# An antibody Fv against a helix-turn-helix protein, substitution by substitution

An arginine on a helix is the landmark of this site, offering both a positive charge for pairing and a long side chain for packing. It belongs to the target, a helix-turn-helix domain-containing protein from Planctomycetota.

Target sequence, possibly a single domain: MNAWKRWLMQNNADNKLLLNVREAAGLLGISRSFLYELTAKPDFPVPPIQIGAKIMFNKRKWLKWIEMDCPKTREKFEQLQKVGK

Starting Fv: VH: EVQLQESGPSLVKPSQTLSLTCSVTGDSITEGIWSWIRKFPGNKLEYMGYIDDDGETEYHPSLKSRISITRDTSKNQYYLQLNSVTTEDTATYYCASIRNMVWGAGTTVTVSS VL: DIVLTQSPATLSVTPGDSVSLSCRASQSILGALHWYQQKSHESPRLLIKYAEKLESGIPSRFSGSGSGTDFTLSINSVETEDFGMYFCQQDYQDLKTFGGGTKLEIK

Predicted starting complex, target first:
Amino acid sequence: MNAWKRWLMQNNADNKLLLNVREAAGLLGISRSFLYELTAKPDFPVPPIQIGAKIMFNKRKWLKWIEMDCPKTREKFEQLQKVGK
Amino acid sequence: EVQLQESGPSLVKPSQTLSLTCSVTGDSITEGIWSWIRKFPGNKLEYMGYIDDDGETEYHPSLKSRISITRDTSKNQYYLQLNSVTTEDTATYYCASIRNMVWGAGTTVTVSS
Amino acid sequence: DIVLTQSPATLSVTPGDSVSLSCRASQSILGALHWYQQKSHESPRLLIKYAEKLESGIPSRFSGSGSGTDFTLSINSVETEDFGMYFCQQDYQDLKTFGGGTKLEIK
């Protein structure tokens, strides 16, 4: 069905760098539909990445956002990361 | 734009299997989350379970031993099977799209001898 | 699992009255709550999504508020077409649950 999606999955199997919606929502313990609602906000700290018809998330940024206690805005998240450097 | 329509028998005997079909137009069942919901006499709603875009399912714990949700992507249909029904399974059954937040018209199933 | 408790079970009003319907969750669901209306012999109709977002095509006399565990559906100046059942539904987990409903009926 989707040759580039199959390729992407194969290339991410050994060193996964992106999370799909199921994985990102699972790390938060929330529904996928609620994740879509939260991540649709323009100032959400980890902007979704559009890949074809799907959205995905940078795994390192997602985990870092959680580590920083899920700051509500991108500005606050960026501010916290600068201080930790 | 998205329409869902339930079909199947209106009468099922106790101990038999209830089988329903949801036919979907205006969207592909290979995307999103597709569910079955039932309304009992007395207006109590129960979310029975879903099948997602990867074909994975999750079911209400009280139904897990006797429910199955499957799909046929070539027909753009998904299905409910509920085994070993009793009169307590008498309800109106709805299929629903979680992504579009749209429900079918519903089909009433009576479980009776 | 997340239990939603709706109150009152029945609300009898005259057209033109303003009313509030309550939905209380057994744990925090943040803003992941939807409100549905269901009239006799019809499928449920989405009114409010994510606690406060009015669905397209729904009259502005409907509004929603709340977060966490306590949610309210408000109808400002009830009209005759508004009588029927109202259900809340949580969307915080993939396995959804519904409240027991509030019947809005003519006094």

Every structure here is computed, and every statement about binding comes from a prediction, not a measurement. Numbering is sequential along each chain. Antibody residues are marked VH or VL, and unmarked residues are the target's.

At the start, the arginine, Arg32, is surrounded by VH Ile33, VH Tyr50, VH Asp52 and VL Asp94. VH also reaches Arg22, while VL covers Phe34 and Glu37. Each design is made from and compared with the reference, the best design so far.

## VL p.Gly31Arg and VL p.Asp94Glu

These substitutions in CDR-L1 and CDR-L3 are together predicted to be beneficial. VL Gly31 only grazes Phe34, whereas the arginine forms a salt bridge with Glu37, though near the like charge of Lys41. VL Glu94 keeps the Ser31 contact and Arg32 salt bridge but drops a hydrogen bond to the Arg32 backbone. The added bridge may explain the gain, but neither change is isolated. Both carry forward.

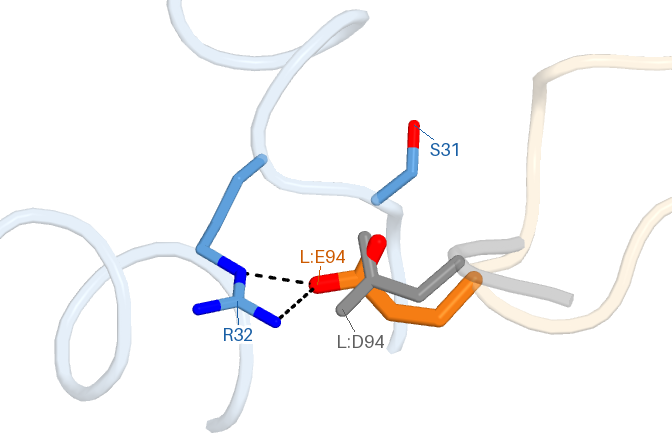
VL p.Asp94Glu beside Ser31 and Arg32, with the old side chain gray, the new one orange and target residues blue. Dashes in these pictures mark polar contacts in a single prediction; the text counts only contacts that most of the models share.

## VH p.Arg99Tyr

With tyrosine at this CDR-H3 position, predicted binding is improved. VH Arg99 has no lasting contact, while the tyrosine lies against Arg32, Ser33 and Tyr36. A neutral ring probably suits this stretch of helix better than a second positive charge. This design becomes the reference.

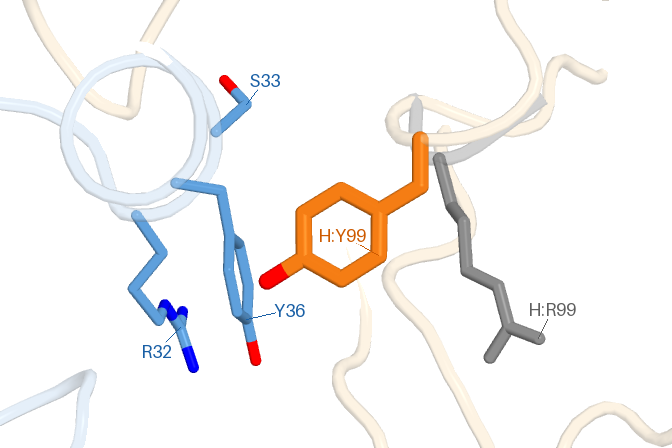
VH p.Arg99Tyr with Arg32, Ser33 and Tyr36.

## VH p.Asp54Phe and VH p.Ile98Ala

The predicted effect of this CDR-H2 and CDR-H3 pair is negative. VH Phe54 trades a salt bridge with Arg22 for packing, and VH Ala98 gives up a faint contact with Ser33. Arg32 loses its hydrogen bond from VH Tyr50, and gains elsewhere, including a bridge to VH Asp53, apparently fail to compensate.

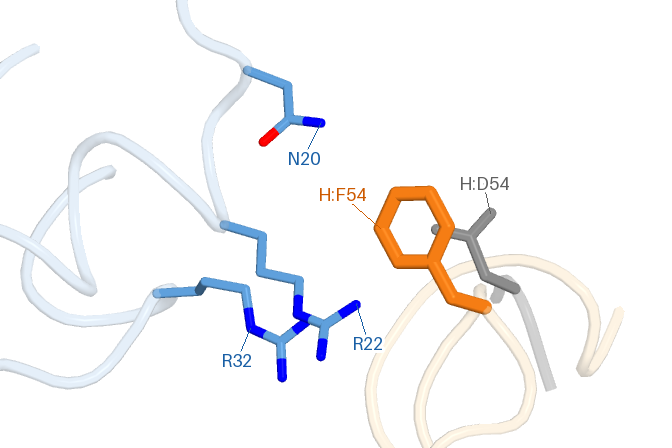
VH p.Asp54Phe with Asn20, Arg22 and Arg32.

## VH p.Tyr50Lys and VH p.Glu56Ser

These two CDR-H2 substitutions give a much poorer predicted binder. VH Lys50 puts a positive charge beside Arg32 where the tyrosine offers a hydrogen bond, so repulsion is a plausible cause. VH Ser56 turns a marginal Arg22 contact into a hydrogen bond, but VH Asp52 stops packing against Arg32 and VH Asp53 loses its bridge to Lys54.

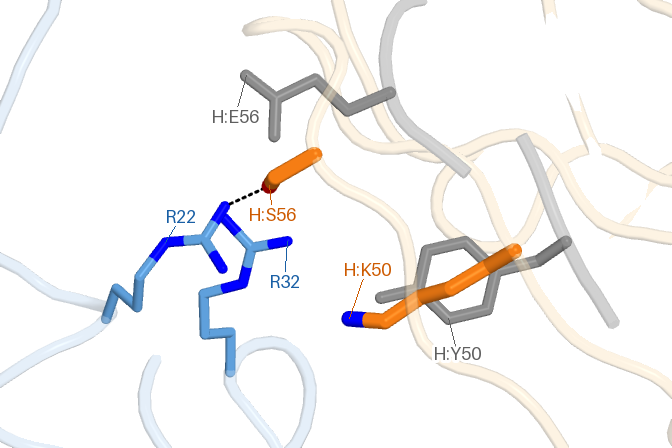
VH p.Tyr50Lys and VH p.Glu56Ser with Arg22 and Arg32.

## VH p.Ile98Lys and VL p.Leu30Asp

With these charges in CDR-H3 and CDR-L1, predicted binding is greatly reduced. In the reference, VH Ile98 brushes Ser33 and VL Leu30 rests on Phe34. The variant cannot be placed reliably, so its contacts are unknown, although aspartate is generally a poor partner for an aromatic face.

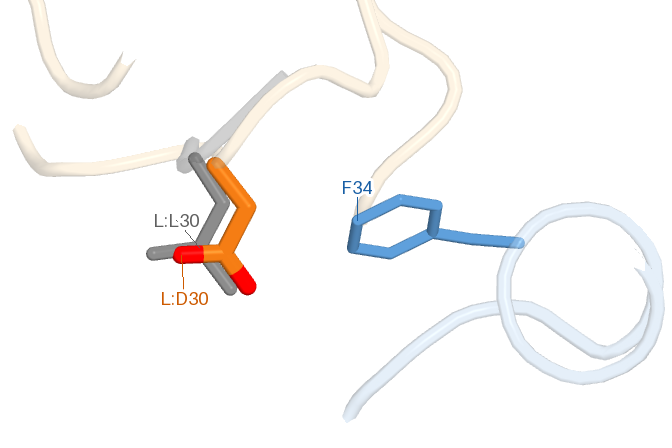
VL p.Leu30Asp near Phe34, laid onto the reference pose.

## VL p.Tyr50His

This single CDR-L2 substitution is predicted to be strongly deleterious. VL Tyr50 hydrogen-bonds to the Ser33 backbone and touches both Phe34 and Glu37. Histidine engages only Glu37, through packing and a hydrogen bond, and VH Tyr99 also loses contact with Arg32. The smaller ring seems unable to span the same surface.

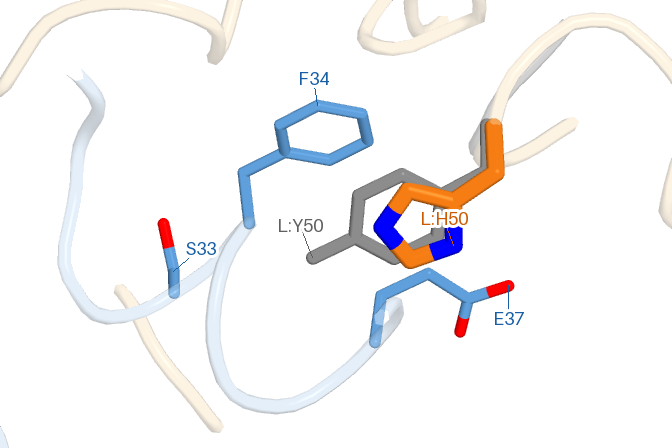
VL p.Tyr50His with Ser33, Phe34 and Glu37.

## VL p.Asp91Glu

Lengthening this CDR-L3 acid makes the Fv less likely to bind, by the model. The hydrogen bonds to Ser31 and Ser33 survive, and packing against Ser33 is added. However, VH Tyr99 comes away from Arg32, suggesting that the extra methylene disturbs the neighboring fit.

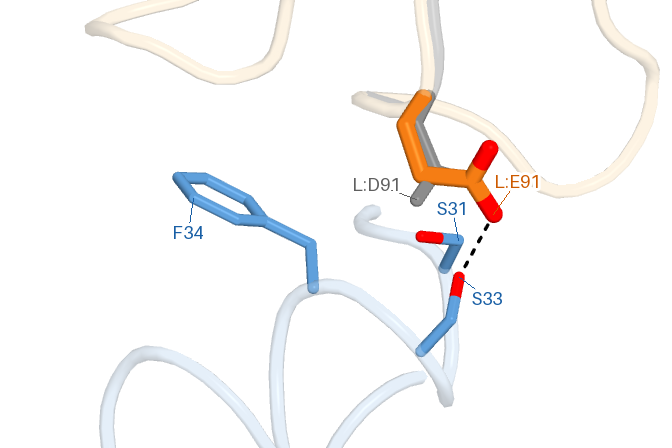
VL p.Asp91Glu with Ser31, Ser33 and Phe34.

## VL p.Arg31Pro and VL p.Glu94Gln

Removing these charges from CDR-L1 and CDR-L3 has a large negative predicted effect. VL Pro31 touches Phe34 and ends the like-charge encounter with Lys41, but cannot pair with Glu37. VL Gln94 contacts Arg32 and hydrogen-bonds to its backbone, yet lacks the glutamate's salt bridge and Ser31 contact. Lost charge pairing probably contributes.

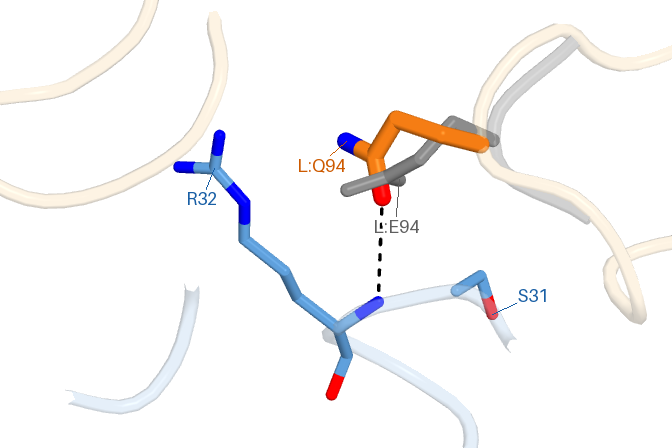
VL p.Glu94Gln with Ser31 and Arg32.

## VH p.Asp53Trp and VL p.Lys53Glu

Changed in CDR-H2 and CDR-L2, this design is a far poorer predicted binder. It removes the partners in two salt bridges, VH Asp53 to Lys54 and VL Lys53 to Glu37. The new glutamate might also repel Glu37, but there is no dependable structure to confirm this.

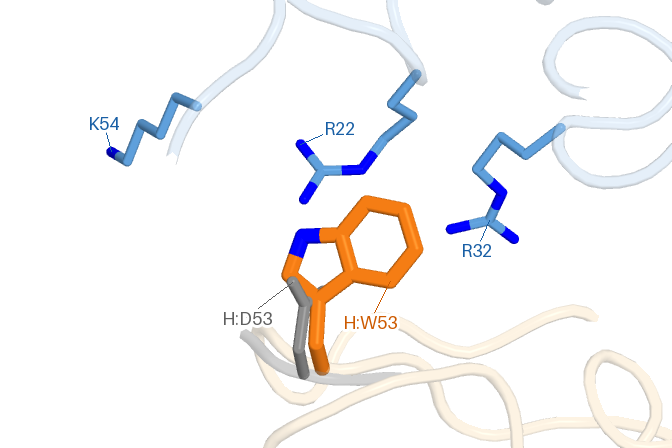
VH p.Asp53Trp with Arg22, Arg32 and Lys54.

## VH p.Ile33Val and VL p.Ala32Ser

These small CDR-H1 and CDR-L1 changes are predicted to be highly deleterious. In the reference, VH Ile33 supports Arg32 and VL Ala32 sits against Phe34. Trimming one contact and making the other polar may loosen both, though the variant's placement is too uncertain to tell.

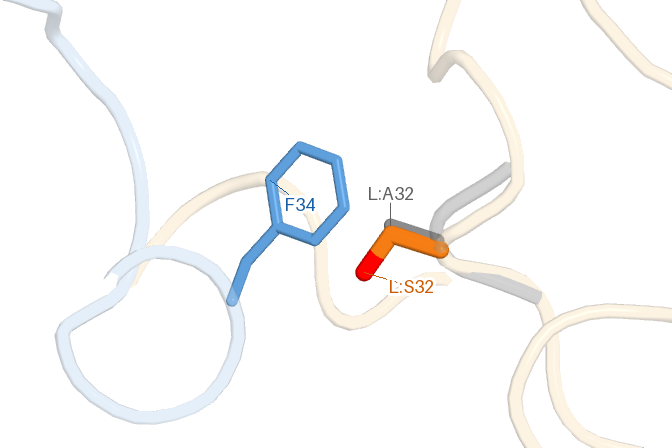
VL p.Ala32Ser with Phe34.

## VH p.Ile98Val and VL p.Glu94Leu

Predicted binding is sharply reduced by this CDR-H3 and CDR-L3 pair, and no trustworthy complex emerges. VH Ile98 only skims Ser33, whereas VL Glu94 makes a salt bridge with Arg32 that leucine cannot. Loss of the acid is a reasonable suspect, but the valine may contribute too.

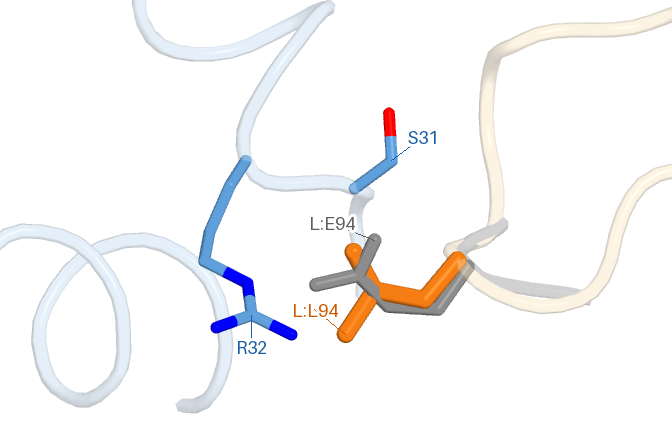
VL p.Glu94Leu near Ser31 and Arg32, laid onto the reference pose.

## VH p.Ile98Phe and VL p.Leu30Lys

By the model, this CDR-H3 and CDR-L1 variant is much less likely to bind. VH Phe98 loses the slight Ser33 contact, while VL Lys30 meets Phe34 as the leucine does. These contacts do not explain so large a drop.

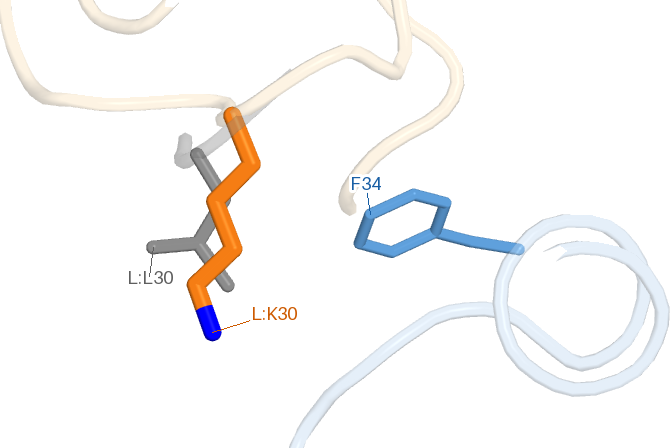
VL p.Leu30Lys with Phe34.

## VH p.Ile33Val and VL p.Leu30Lys

Combining the CDR-H1 valine with the CDR-L1 lysine has a strongly negative predicted effect. VH Val33 scarcely reaches Arg32, against which isoleucine packs, and VL Lys30 still touches Phe34. Thinner packing and a charge beside a hydrophobic ring could each be costly, but neither is tested alone.

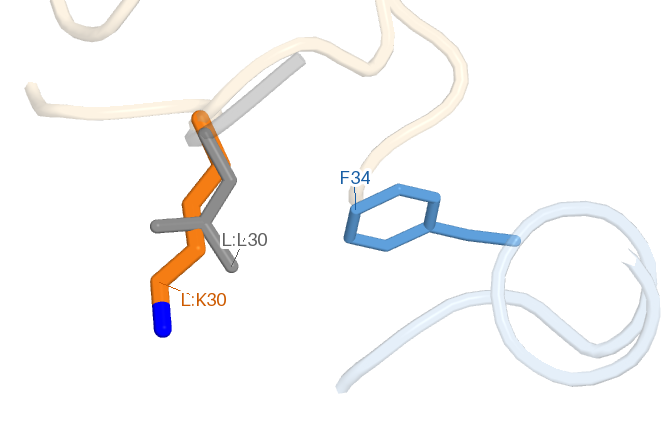
VL p.Leu30Lys beside Phe34.

## VH p.Tyr50Trp and VL p.Tyr92Trp

Enlarging these CDR-H2 and CDR-L3 rings is predicted to be deleterious. VL Trp92 preserves the packing with Ile30 and Phe34 and the backbone hydrogen bond with Ser31. VH Trp50 loses the hydrogen bond to Arg32, and VH Asp53 parts from Lys54, which hints that the cost lies in VH.

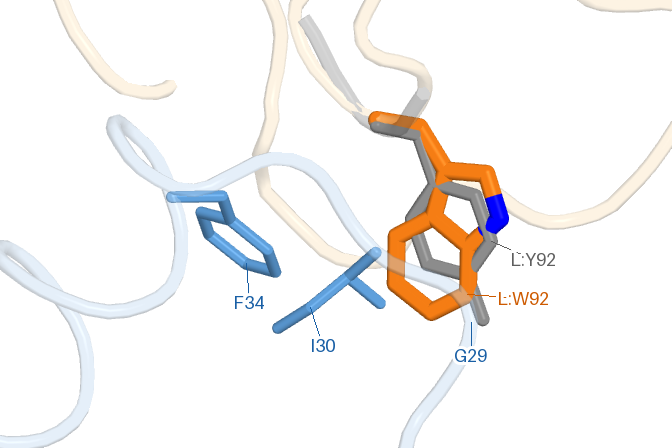
VL p.Tyr92Trp with Gly29, Ile30 and Phe34.

## VH p.Glu56Gln

This CDR-H2 substitution leaves predicted binding essentially unchanged. VH Glu56 only grazes Arg22 and glutamine makes no steady contact, so this charge appears dispensable. The reference keeps its glutamate.

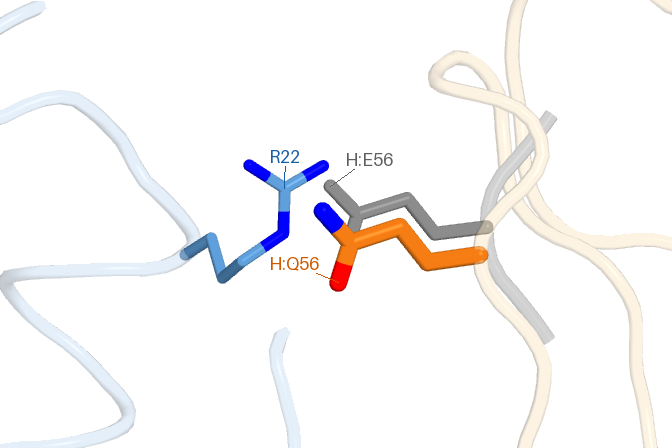
VH p.Glu56Gln with Arg22.

## VL p.Leu30Trp and VL p.Tyr50Val

Together, these CDR-L1 and CDR-L2 substitutions are predicted to be neutral. VL Val50 retains contact with Glu37 but loses Ser33 and Phe34. Meanwhile VL Trp30 covers Leu38 as well as Phe34, and VL Lys49 gains a salt bridge with Glu37. Gains may offset losses, and the reference stays.

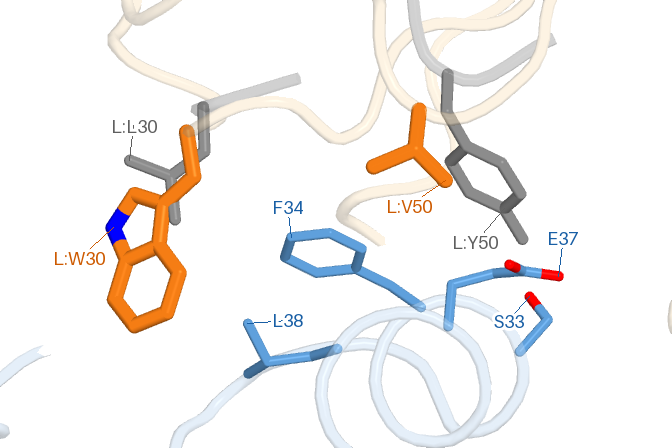
VL p.Tyr50Val and VL p.Leu30Trp with Ser33, Phe34, Glu37 and Leu38.

## VH p.Asp54Phe and VL p.Lys53Arg

This CDR-H2 and CDR-L2 pair gives a poorer predicted binder. VL Arg53 maintains the bridge to Glu37, but VH Phe54 gives up the Arg22 bridge and merely brushes Asn20. VH Tyr99 also loses Arg32. Both designs with this phenylalanine fall behind, consistent with Arg22 preferring an acid.

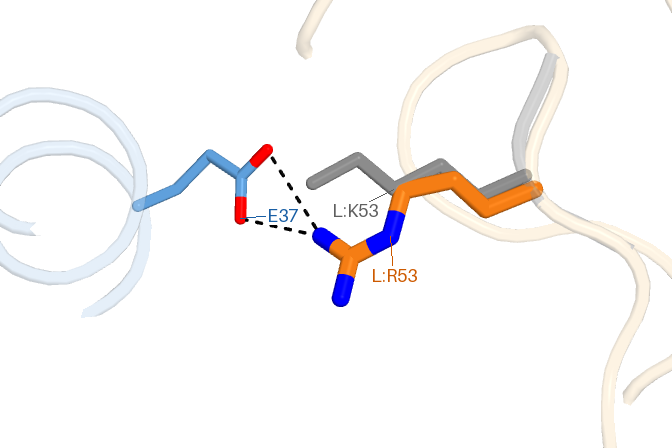
VL p.Lys53Arg with Glu37.

## VH p.Asp54Glu and VL p.Gln93Lys

This CDR-H2 and CDR-L3 pair gives a better predicted binder. VH Glu54 preserves the Arg22 salt bridge. VL Lys93 exchanges a faint Ser31 contact for a hydrogen bond to the Gly29 backbone, in the loop before the helix. That extra anchor may help, though the longer acid could share the credit. Both are kept.

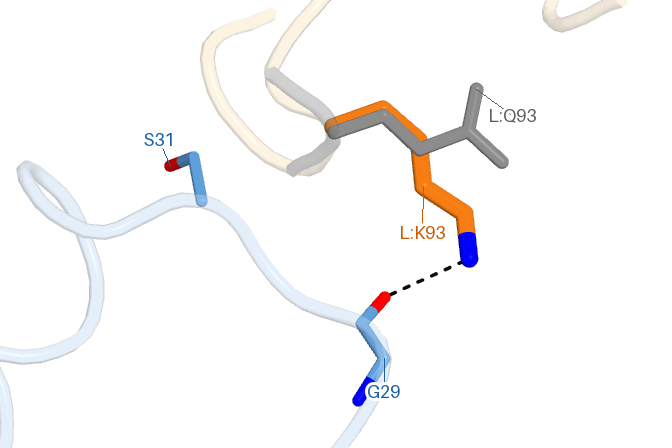
VL p.Gln93Lys with Gly29 and Ser31.

## The resulting Fv and what the target asks of it

The best design overall carries VH p.Asp54Glu, VH p.Arg99Tyr, VL p.Gly31Arg, VL p.Gln93Lys and VL p.Asp94Glu. It is a far better predicted binder than the start, and its interface is modelled with moderate confidence.

Final Fv: VH: EVQLQESGPSLVKPSQTLSLTCSVTGDSITEGIWSWIRKFPGNKLEYMGYIDDEGETEYHPSLKSRISITRDTSKNQYYLQLNSVTTEDTATYYCASIYNMVWGAGTTVTVSS VL: DIVLTQSPATLSVTPGDSVSLSCRASQSILRALHWYQQKSHESPRLLIKYAEKLESGIPSRFSGSGSGTDFTLSINSVETEDFGMYFCQQDYKELKTFGGGTKLEIK

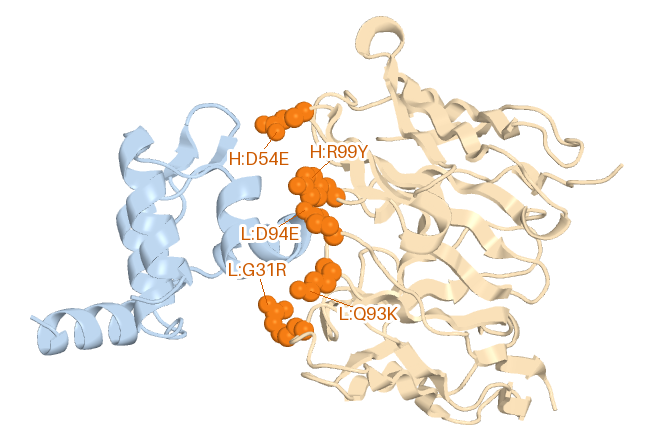
The whole final complex, with the target pale blue, the Fv pale orange and side chains that differ from the start as orange spheres.

The predictions favor enclosing Arg32 with acids at VH 52 and VL 94, a hydrogen bond from VH Tyr50, and packing from VH Ile33 and VH Tyr99. Nearby, Arg22 is well served by an acid at VH 54, whereas the charge at VH 56 seems optional.

For Phe34, they favor uncharged packing from VL Leu30, VL Ala32, VL Tyr50 and VL Tyr92, with positive side chains at VL 31 and VL 53 facing Glu37. VL Asp91, VL Tyr92 and VL Lys93 supply hydrogen bonds along the stretch from Gly29 to Ser33.

Single substitutions argue against histidine at VL 50 and glutamate at VL 91. Paired substitutions, where blame is less certain, argue against a positive charge beside Arg32, either charge at VL 30, removing the acids that pair with the two arginines, and replacing VH Ile33 or VH Ile98, even though the latter hardly meets the target.